# Nanobody variants against a Spirochaetota methyltransferase-domain protein

The target is the methylated-DNA-[protein]-cysteine S-methyltransferase DNA binding domain-containing protein from unclassified Spirochaetota.

Target sequence: MKEQVMTIRWILSQIPYSRVCSYGGVAALAGVPLGARTVARLLHSCSKVDRLPWWRVIRSDGHIALPKGGGFEEQAARLAEEGIRVDSHGMVNLAEYAWYGPVPVQPGSSGQWPEA

Starting nanobody, numbered sequentially along the chain: EVQLVESGGGVVQPGGSLRLSCAASGFTISNSFLYWYRQAAGIERELIASITLGGIKRYVDSVKGRFTISRDNSENTMYLQMNSLRAEDTGLYYCAAVKYNPRNTIPSDQTDYWGQGTLVTVSS

Structure prediction before any mutation:
Amino acid sequence: MKEQVMTIRWILSQIPYSRVCSYGGVAALAGVPLGARTVARLLHSCSKVDRLPWWRVIRSDGHIALPKGGGFEEQAARLAEEGIRVDSHGMVNLAEYAWYGPVPVQPGSSGQWPEA
Amino acid sequence: EVQLVESGGGVVQPGGSLRLSCAASGFTISNSFLYWYRQAAGIERELIASITLGGIKRYVDSVKGRFTISRDNSENTMYLQMNSLRAEDTGLYYCAAVKYNPRNTIPSDQTDYWGQGTLVTVSS
């Protein structure tokens, strides 16, 4: 259980600049299937101290999960600063911005699958 | 000493099958993301398949449906089952691993391991 939390934190830390991952996607990468709520809880409790890139985590349908007045605006602003478009409904295009996990890459690589 | 050693390469006719193995020593693959790459002559090394800590598999379109990546943590070994082989599958096949570091959350601070490669030749 503690090891799974540390693995989730590691995965979160590896989400690259200008990329996003869903709560469920992070859990799956960490080997915790159906662990989306665990990821959400960890981000809520640990993001301040651990300086995790919490704004790069969104819902699997592409929506920002944080409510307006409760973090939505900060998350949208941080995503926009990285060049990630957030539409008027709070959606991010996952086909364009999704991160599918770490790859063994040379320095300077985005860490992204070589898909067209 | 950390090593990844590929085996199972060889010469096969089009439409044939091969199974590649990647045996790890010096670390436990259960804590690693695992990958197969291939390199044809004169071409950059390309990622063709991956498997996550949780067993999620991904493939590039050119091998999807024909190749299957798998891992056996108890044998500390990863496999690539290659079916319906084509001439364009000819190349040097490398296994690779990214070892996660649960106590280090610095971005881009990952440990990569690479094998030496095993040659697959698909020819009539």

All structures and binding outcomes here are computed predictions, not measurements.

## L53V/T105V

The modeled interface for L53V/T105V is likely on a par with that of the starting design, which remains the incumbent. In CDR3, valine keeps threonine's branched shape and its packing against target R9 and S13, but the backbone hydrogen bond to S13 disappears. CDR2 residue L53 only grazes target T7 and L29, so shortening it may cost little.

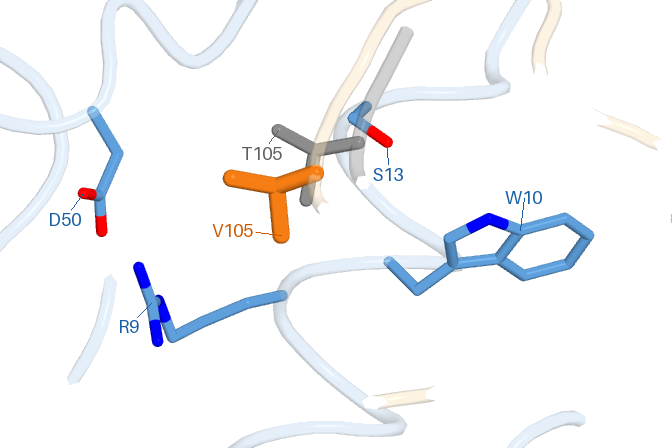
T105V beside target R9 and S13, with the old side chain gray, the new one orange and target residues blue. Each close-up shows one of several predicted models, with close polar atoms joined by dashes; the discussion ignores those that don't recur across predictions.

## V98F/N101V

Under V98F/N101V, predicted binding is worse. In CDR3, the small V98 fits against target V103 and P104, whereas phenylalanine meets target W10 and P102 instead. Binder Q110 also loses its hydrogen bond to the target V103 backbone, suggesting that the ring disturbs the local fit. Position 101 brushes target W10 either way.

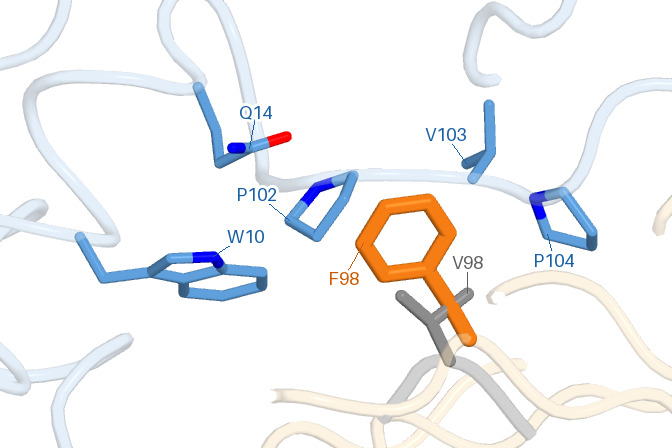
V98F among target W10, P102, V103 and P104.

## P102H/D112I

Modeling of P102H/D112I indicates impaired binding. The binder's proline rests on target M6, while histidine finds no lasting partner. Isoleucine at 112 retains contact with target P104, but nearby binder W114 loses it. Either CDR3 mutation could be responsible.

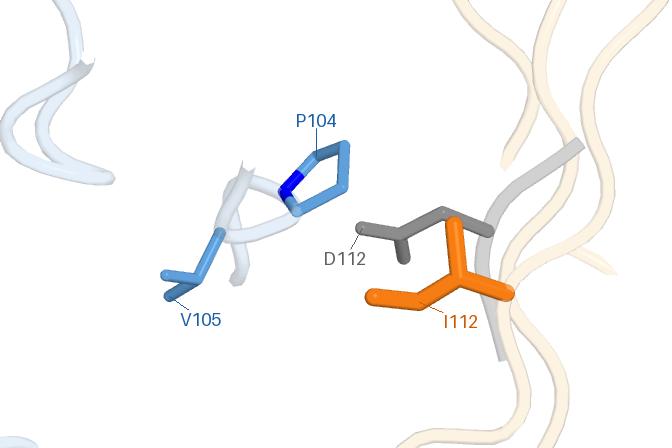
D112I beside target P104 and V105.

## N101W/D112V

The computed interface for N101W/D112V is likely worse than the incumbent's. Tryptophan merely trades a glancing contact with target W10 for one with target M6, so its large ring gains little packing. Valine, like aspartate, lies against target P104. As in the previous candidate, binder V98 loses target V103, a possible shared cause.

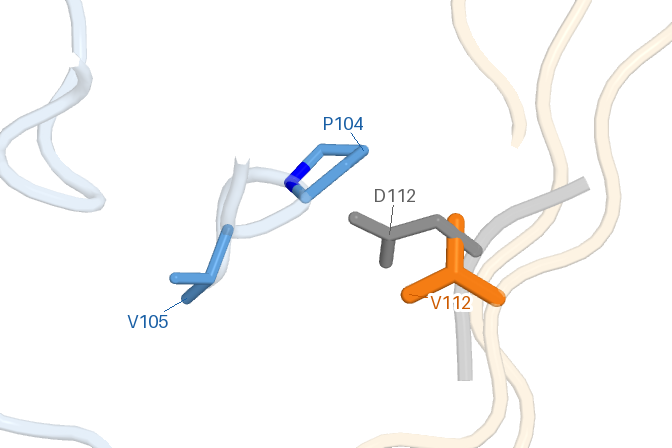
D112V beside target P104 and V105.

## T105L/S108G

Under T105L/S108G, predicted binding is better, and this candidate becomes the incumbent. Leucine preserves the contacts with target R9 and S13, including the backbone hydrogen bond, and extends to target W10 and D50. Where serine only skims target Q14, G108 bonds to it through the backbone. Longer aliphatic reach and a more pliable CDR3 may both suit this helical surface.

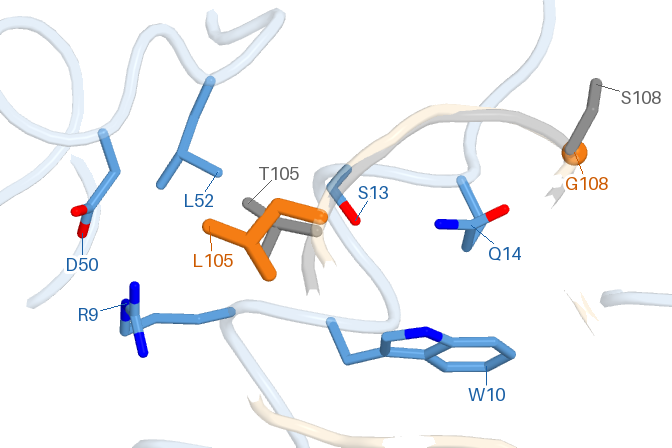
T105L/S108G near target R9, W10, S13, Q14 and D50.

## Y100V/Q110G

Modeling of Y100V/Q110G indicates improved binding, and both mutations carry forward. The binder gives up two hydrogen bonds, from Y100 to target T7 and from Q110 to the target V103 backbone, and G110 makes no stable contact. However, V100 still meets target W10, binder N101 gains a backbone hydrogen bond to that residue, and binder V98 reaches target P102. Smaller side chains may let CDR3 settle more favorably.

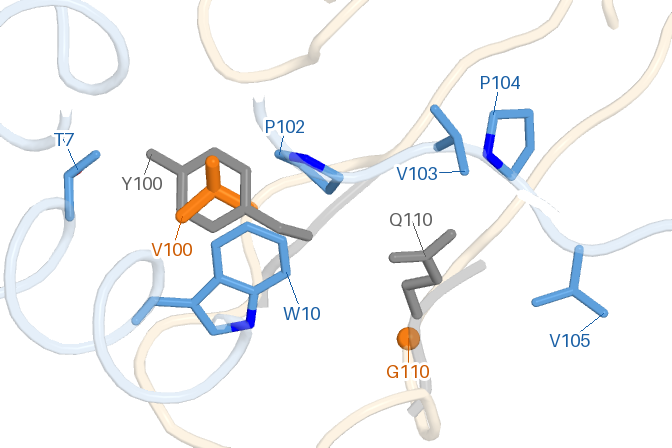
Y100V/Q110G near target T7, W10 and V103.

## S50G/D109G

The modeled interface for S50G/D109G is likely better than that of the incumbent, which it replaces. In CDR2, glycine forfeits serine's hydrogen bond and most of its contact with target W113, but binder Y35 now packs against that ring. In CDR3, the unengaged aspartate gives way to a glycine whose backbone bonds to target Q14. Further backbone hydrogen bonds link binder I106 to target Q14 and binder P102 to target R9. The gain could arise in either loop.

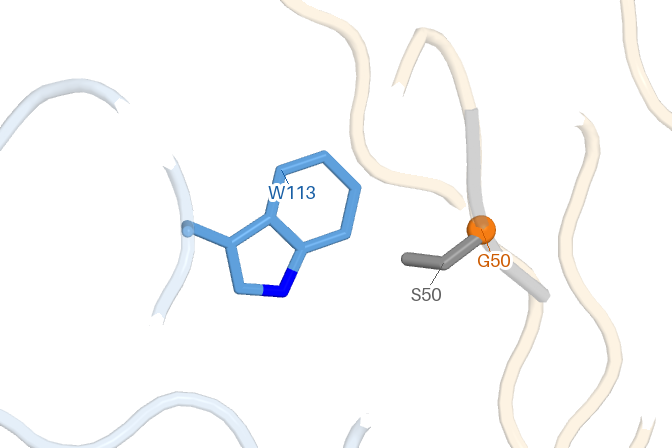
S50G beside target W113.

## Y35R/T52I

Under Y35R/T52I, predicted binding is far worse, and the nanobody cannot be placed reliably on the target. In the incumbent, CDR1 residue Y35 hydrogen-bonds to the target P102 backbone and nestles among target P102, V103, P104 and W113, while T52 in CDR2 only grazes target A28 and L29. Placing a charge in the tyrosine's largely nonpolar site is the likelier cause, though it is not tested alone.

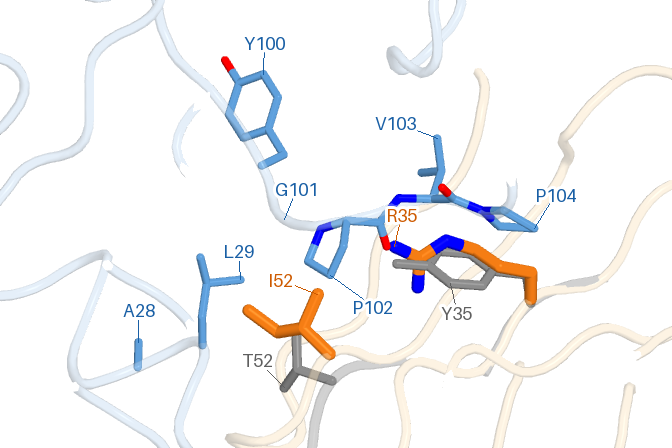
Y35R/T52I overlaid on the incumbent's pose, near target A28, L29 and P102 to P104.

## V100N/G108R

Modeling of V100N/G108R points to impaired binding. Asparagine keeps contact with target W10 and restores a hydrogen bond to target T7. R108 retains the backbone bond to target Q14, but those from binder G109 to target Q14 and binder P102 to target R9 vanish. Replacing glycine may restrict the loop shape that supports them.

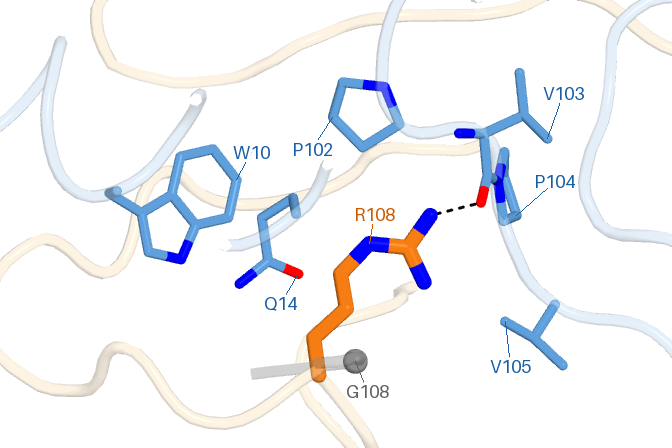
G108R near target W10, Q14 and P102 to V105.

## L105I/D112T

The computed interface for L105I/D112T is likely equal to that of the incumbent, which is retained. Isoleucine reproduces leucine's contacts with target R9, W10, S13 and D50. Threonine, like the incumbent's aspartate, rests on target P104 and hydrogen-bonds to the target V105 backbone, so a negative charge at 112 appears dispensable.

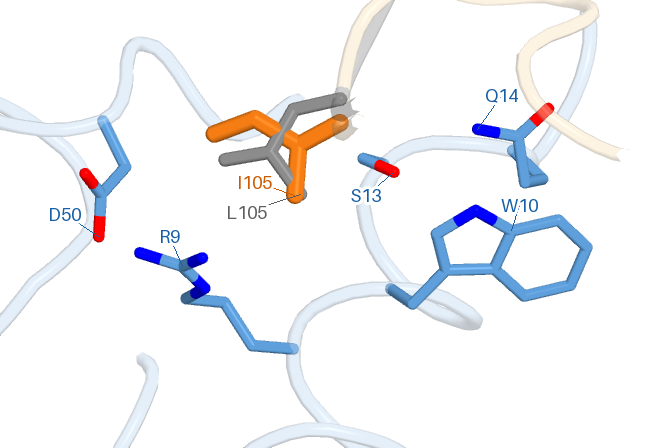
L105I among target R9, W10, S13 and D50.

## R58K/L105T

Under R58K/L105T, binding is expected to be worse. Returning to threonine keeps target S13 but sheds the packing against target R9, W10 and D50, consistent with a need for more nonpolar bulk. In CDR2, lysine stays on target W113 but exchanges arginine's packing against target Y100 for a hydrogen bond to its backbone, which may also matter.

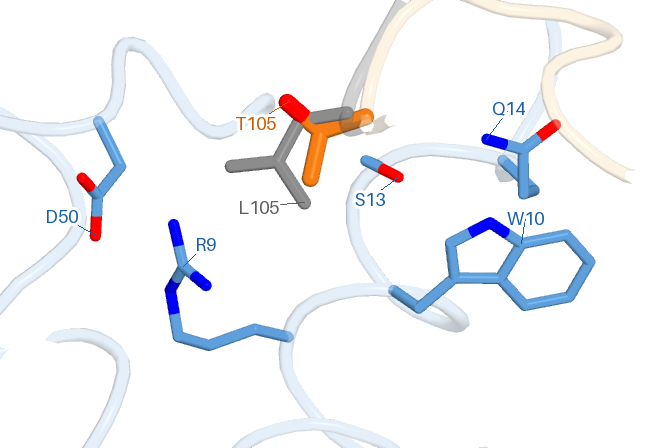
L105T among target R9, W10, S13 and D50.

## L53F/R58K

Modeling of L53F/R58K indicates impaired binding. Phenylalanine adds target T7 and G31 to leucine's contact with target A30, and lysine keeps target Y100 and W113, so the direct contacts do not explain the decline. The cost may lie elsewhere, as binder V60 leaves target W113 and binder P102 loses its bond to target R9.

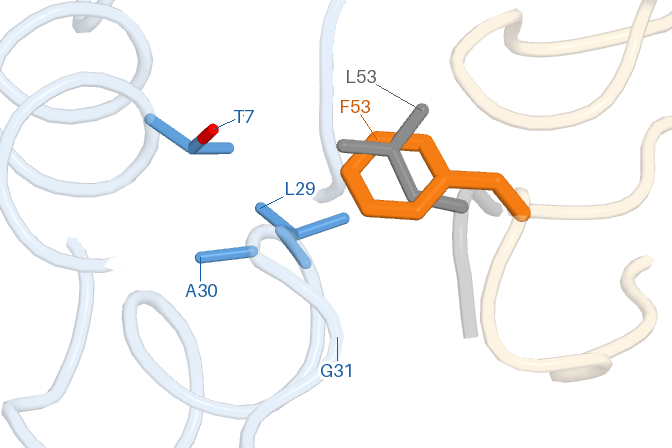
L53F near target T7, L29, A30 and G31.

## T52M/N101Y

The modeled interface for T52M/N101Y is likely worse than the incumbent's. Methionine firms up threonine's marginal contact with target L29, and Y101 preserves the backbone hydrogen bond to target W10. Yet binder V98 separates from target P102, and the backbone bond to target R9 is again absent, suggesting that the added bulk shifts CDR3.

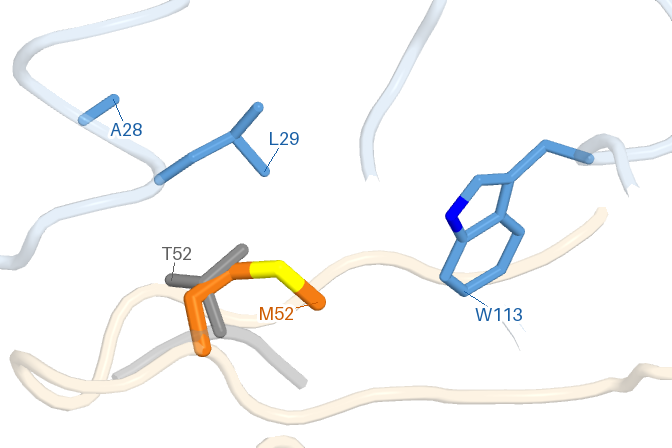
T52M near target A28, L29 and W113.

## R58Y/G109V

Under R58Y/G109V, predicted binding is worse. Tyrosine keeps target W113 and reaches target P114 but releases target Y100, while binder V60 loses both target W113 and P114. V109 no longer bonds to target Q14, perhaps because a branched residue cannot easily adopt glycine's backbone conformation.

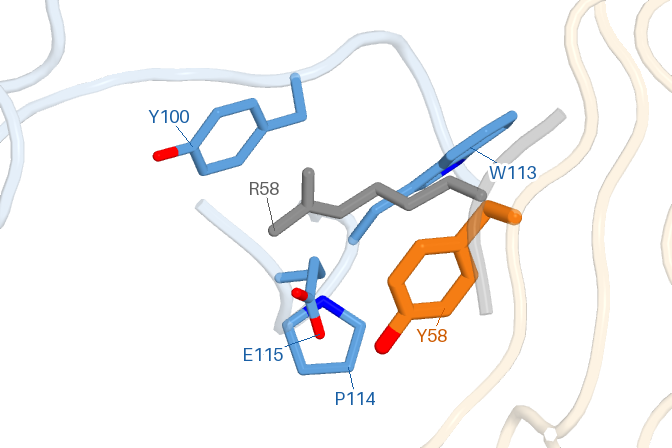
R58Y near target Y100, W113 and P114.

## Y59W/P107E

Modeling of Y59W/P107E indicates essentially unaltered binding, and the incumbent stays. Either aromatic residue at CDR2 position 59 only brushes target W113. Binder P107 skims target S13 and Q14, and glutamate is similarly loose against target Q14, P16 and Y17. Both positions appear peripheral.

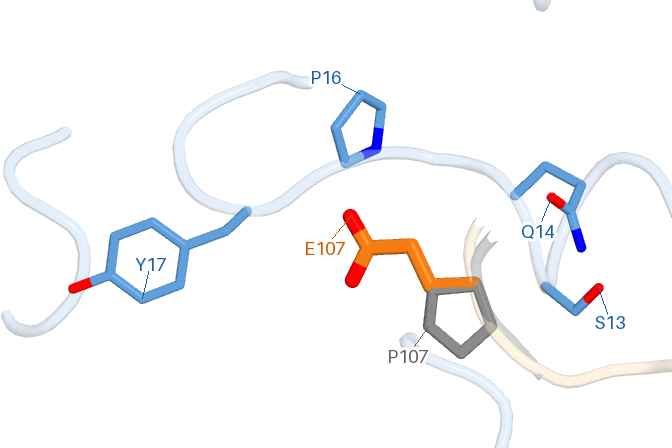
P107E near target S13, Q14, P16 and Y17.

## R58Y/L105H

The computed interface for R58Y/L105H is likely worse than the incumbent's. The more polar histidine contacts target W10, S13 and L52 but lacks leucine's packing against target R9 and D50 and its backbone bond to target S13. Tyrosine swaps target Y100 for target A116, and binder framework residues L47 and V60 both lose target W113. Either site may contribute.

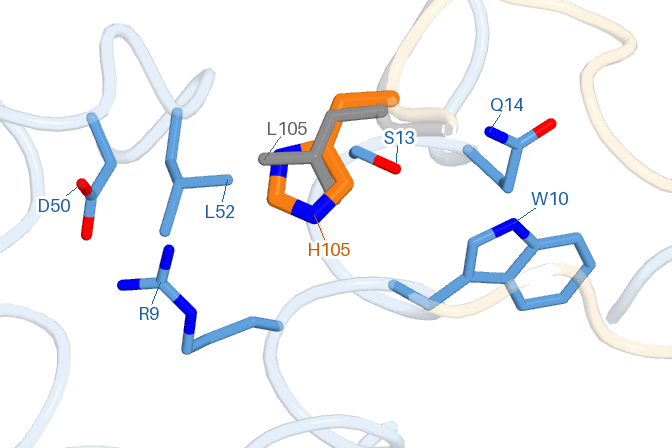
L105H among target R9, W10, S13, D50 and L52.

## S50G/Y100V/T105L/S108G/D109G/Q110G

The best design overall combines T105L/S108G, Y100V/Q110G and S50G/D109G. Its interface is modeled with confidence, and its predicted binding is far better than that of the starting nanobody.

Final sequence: EVQLVESGGGVVQPGGSLRLSCAASGFTISNSFLYWYRQAAGIERELIAGITLGGIKRYVDSVKGRFTISRDNSENTMYLQMNSLRAEDTGLYYCAAVKVNPRNLIPGGGTDYWGQGTLVTVSS

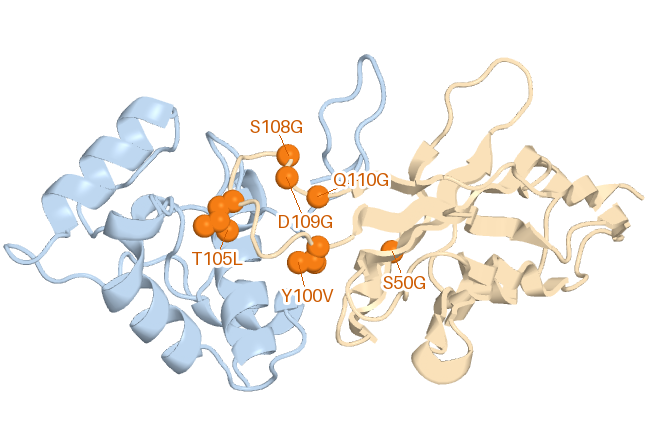
The final complex, with the target pale blue, the binder pale orange and side chains that differ from the start as orange spheres.

Because the mutations come in pairs, preferences at single positions are inferences. Along the target helix from M6 to Q14, the predictions favor a CDR3 that hydrogen-bonds through its backbone, with glycines at 108 to 110, a compact valine at 100, asparagine at 101, proline at 102, and leucine or isoleucine at 105.

Against the target loop from P102 to V105, they favor the binder's aromatic Y35, a small V98, and a polar aspartate or threonine at 112, with framework Y37 and W114 also resting on target P104. Around target W113, they favor arginine at binder position 58 and glycine at 50, alongside the nonpolar L47 and V60.

The predictions most strongly disfavor the candidate with arginine at 35. They also disfavor candidates with hydrophobic replacements at 101 or 112, larger residues at 52, 53 or 98, lysine or tyrosine at 58, threonine or histidine at 105, or bulky side chains in place of the glycines at 108 and 109.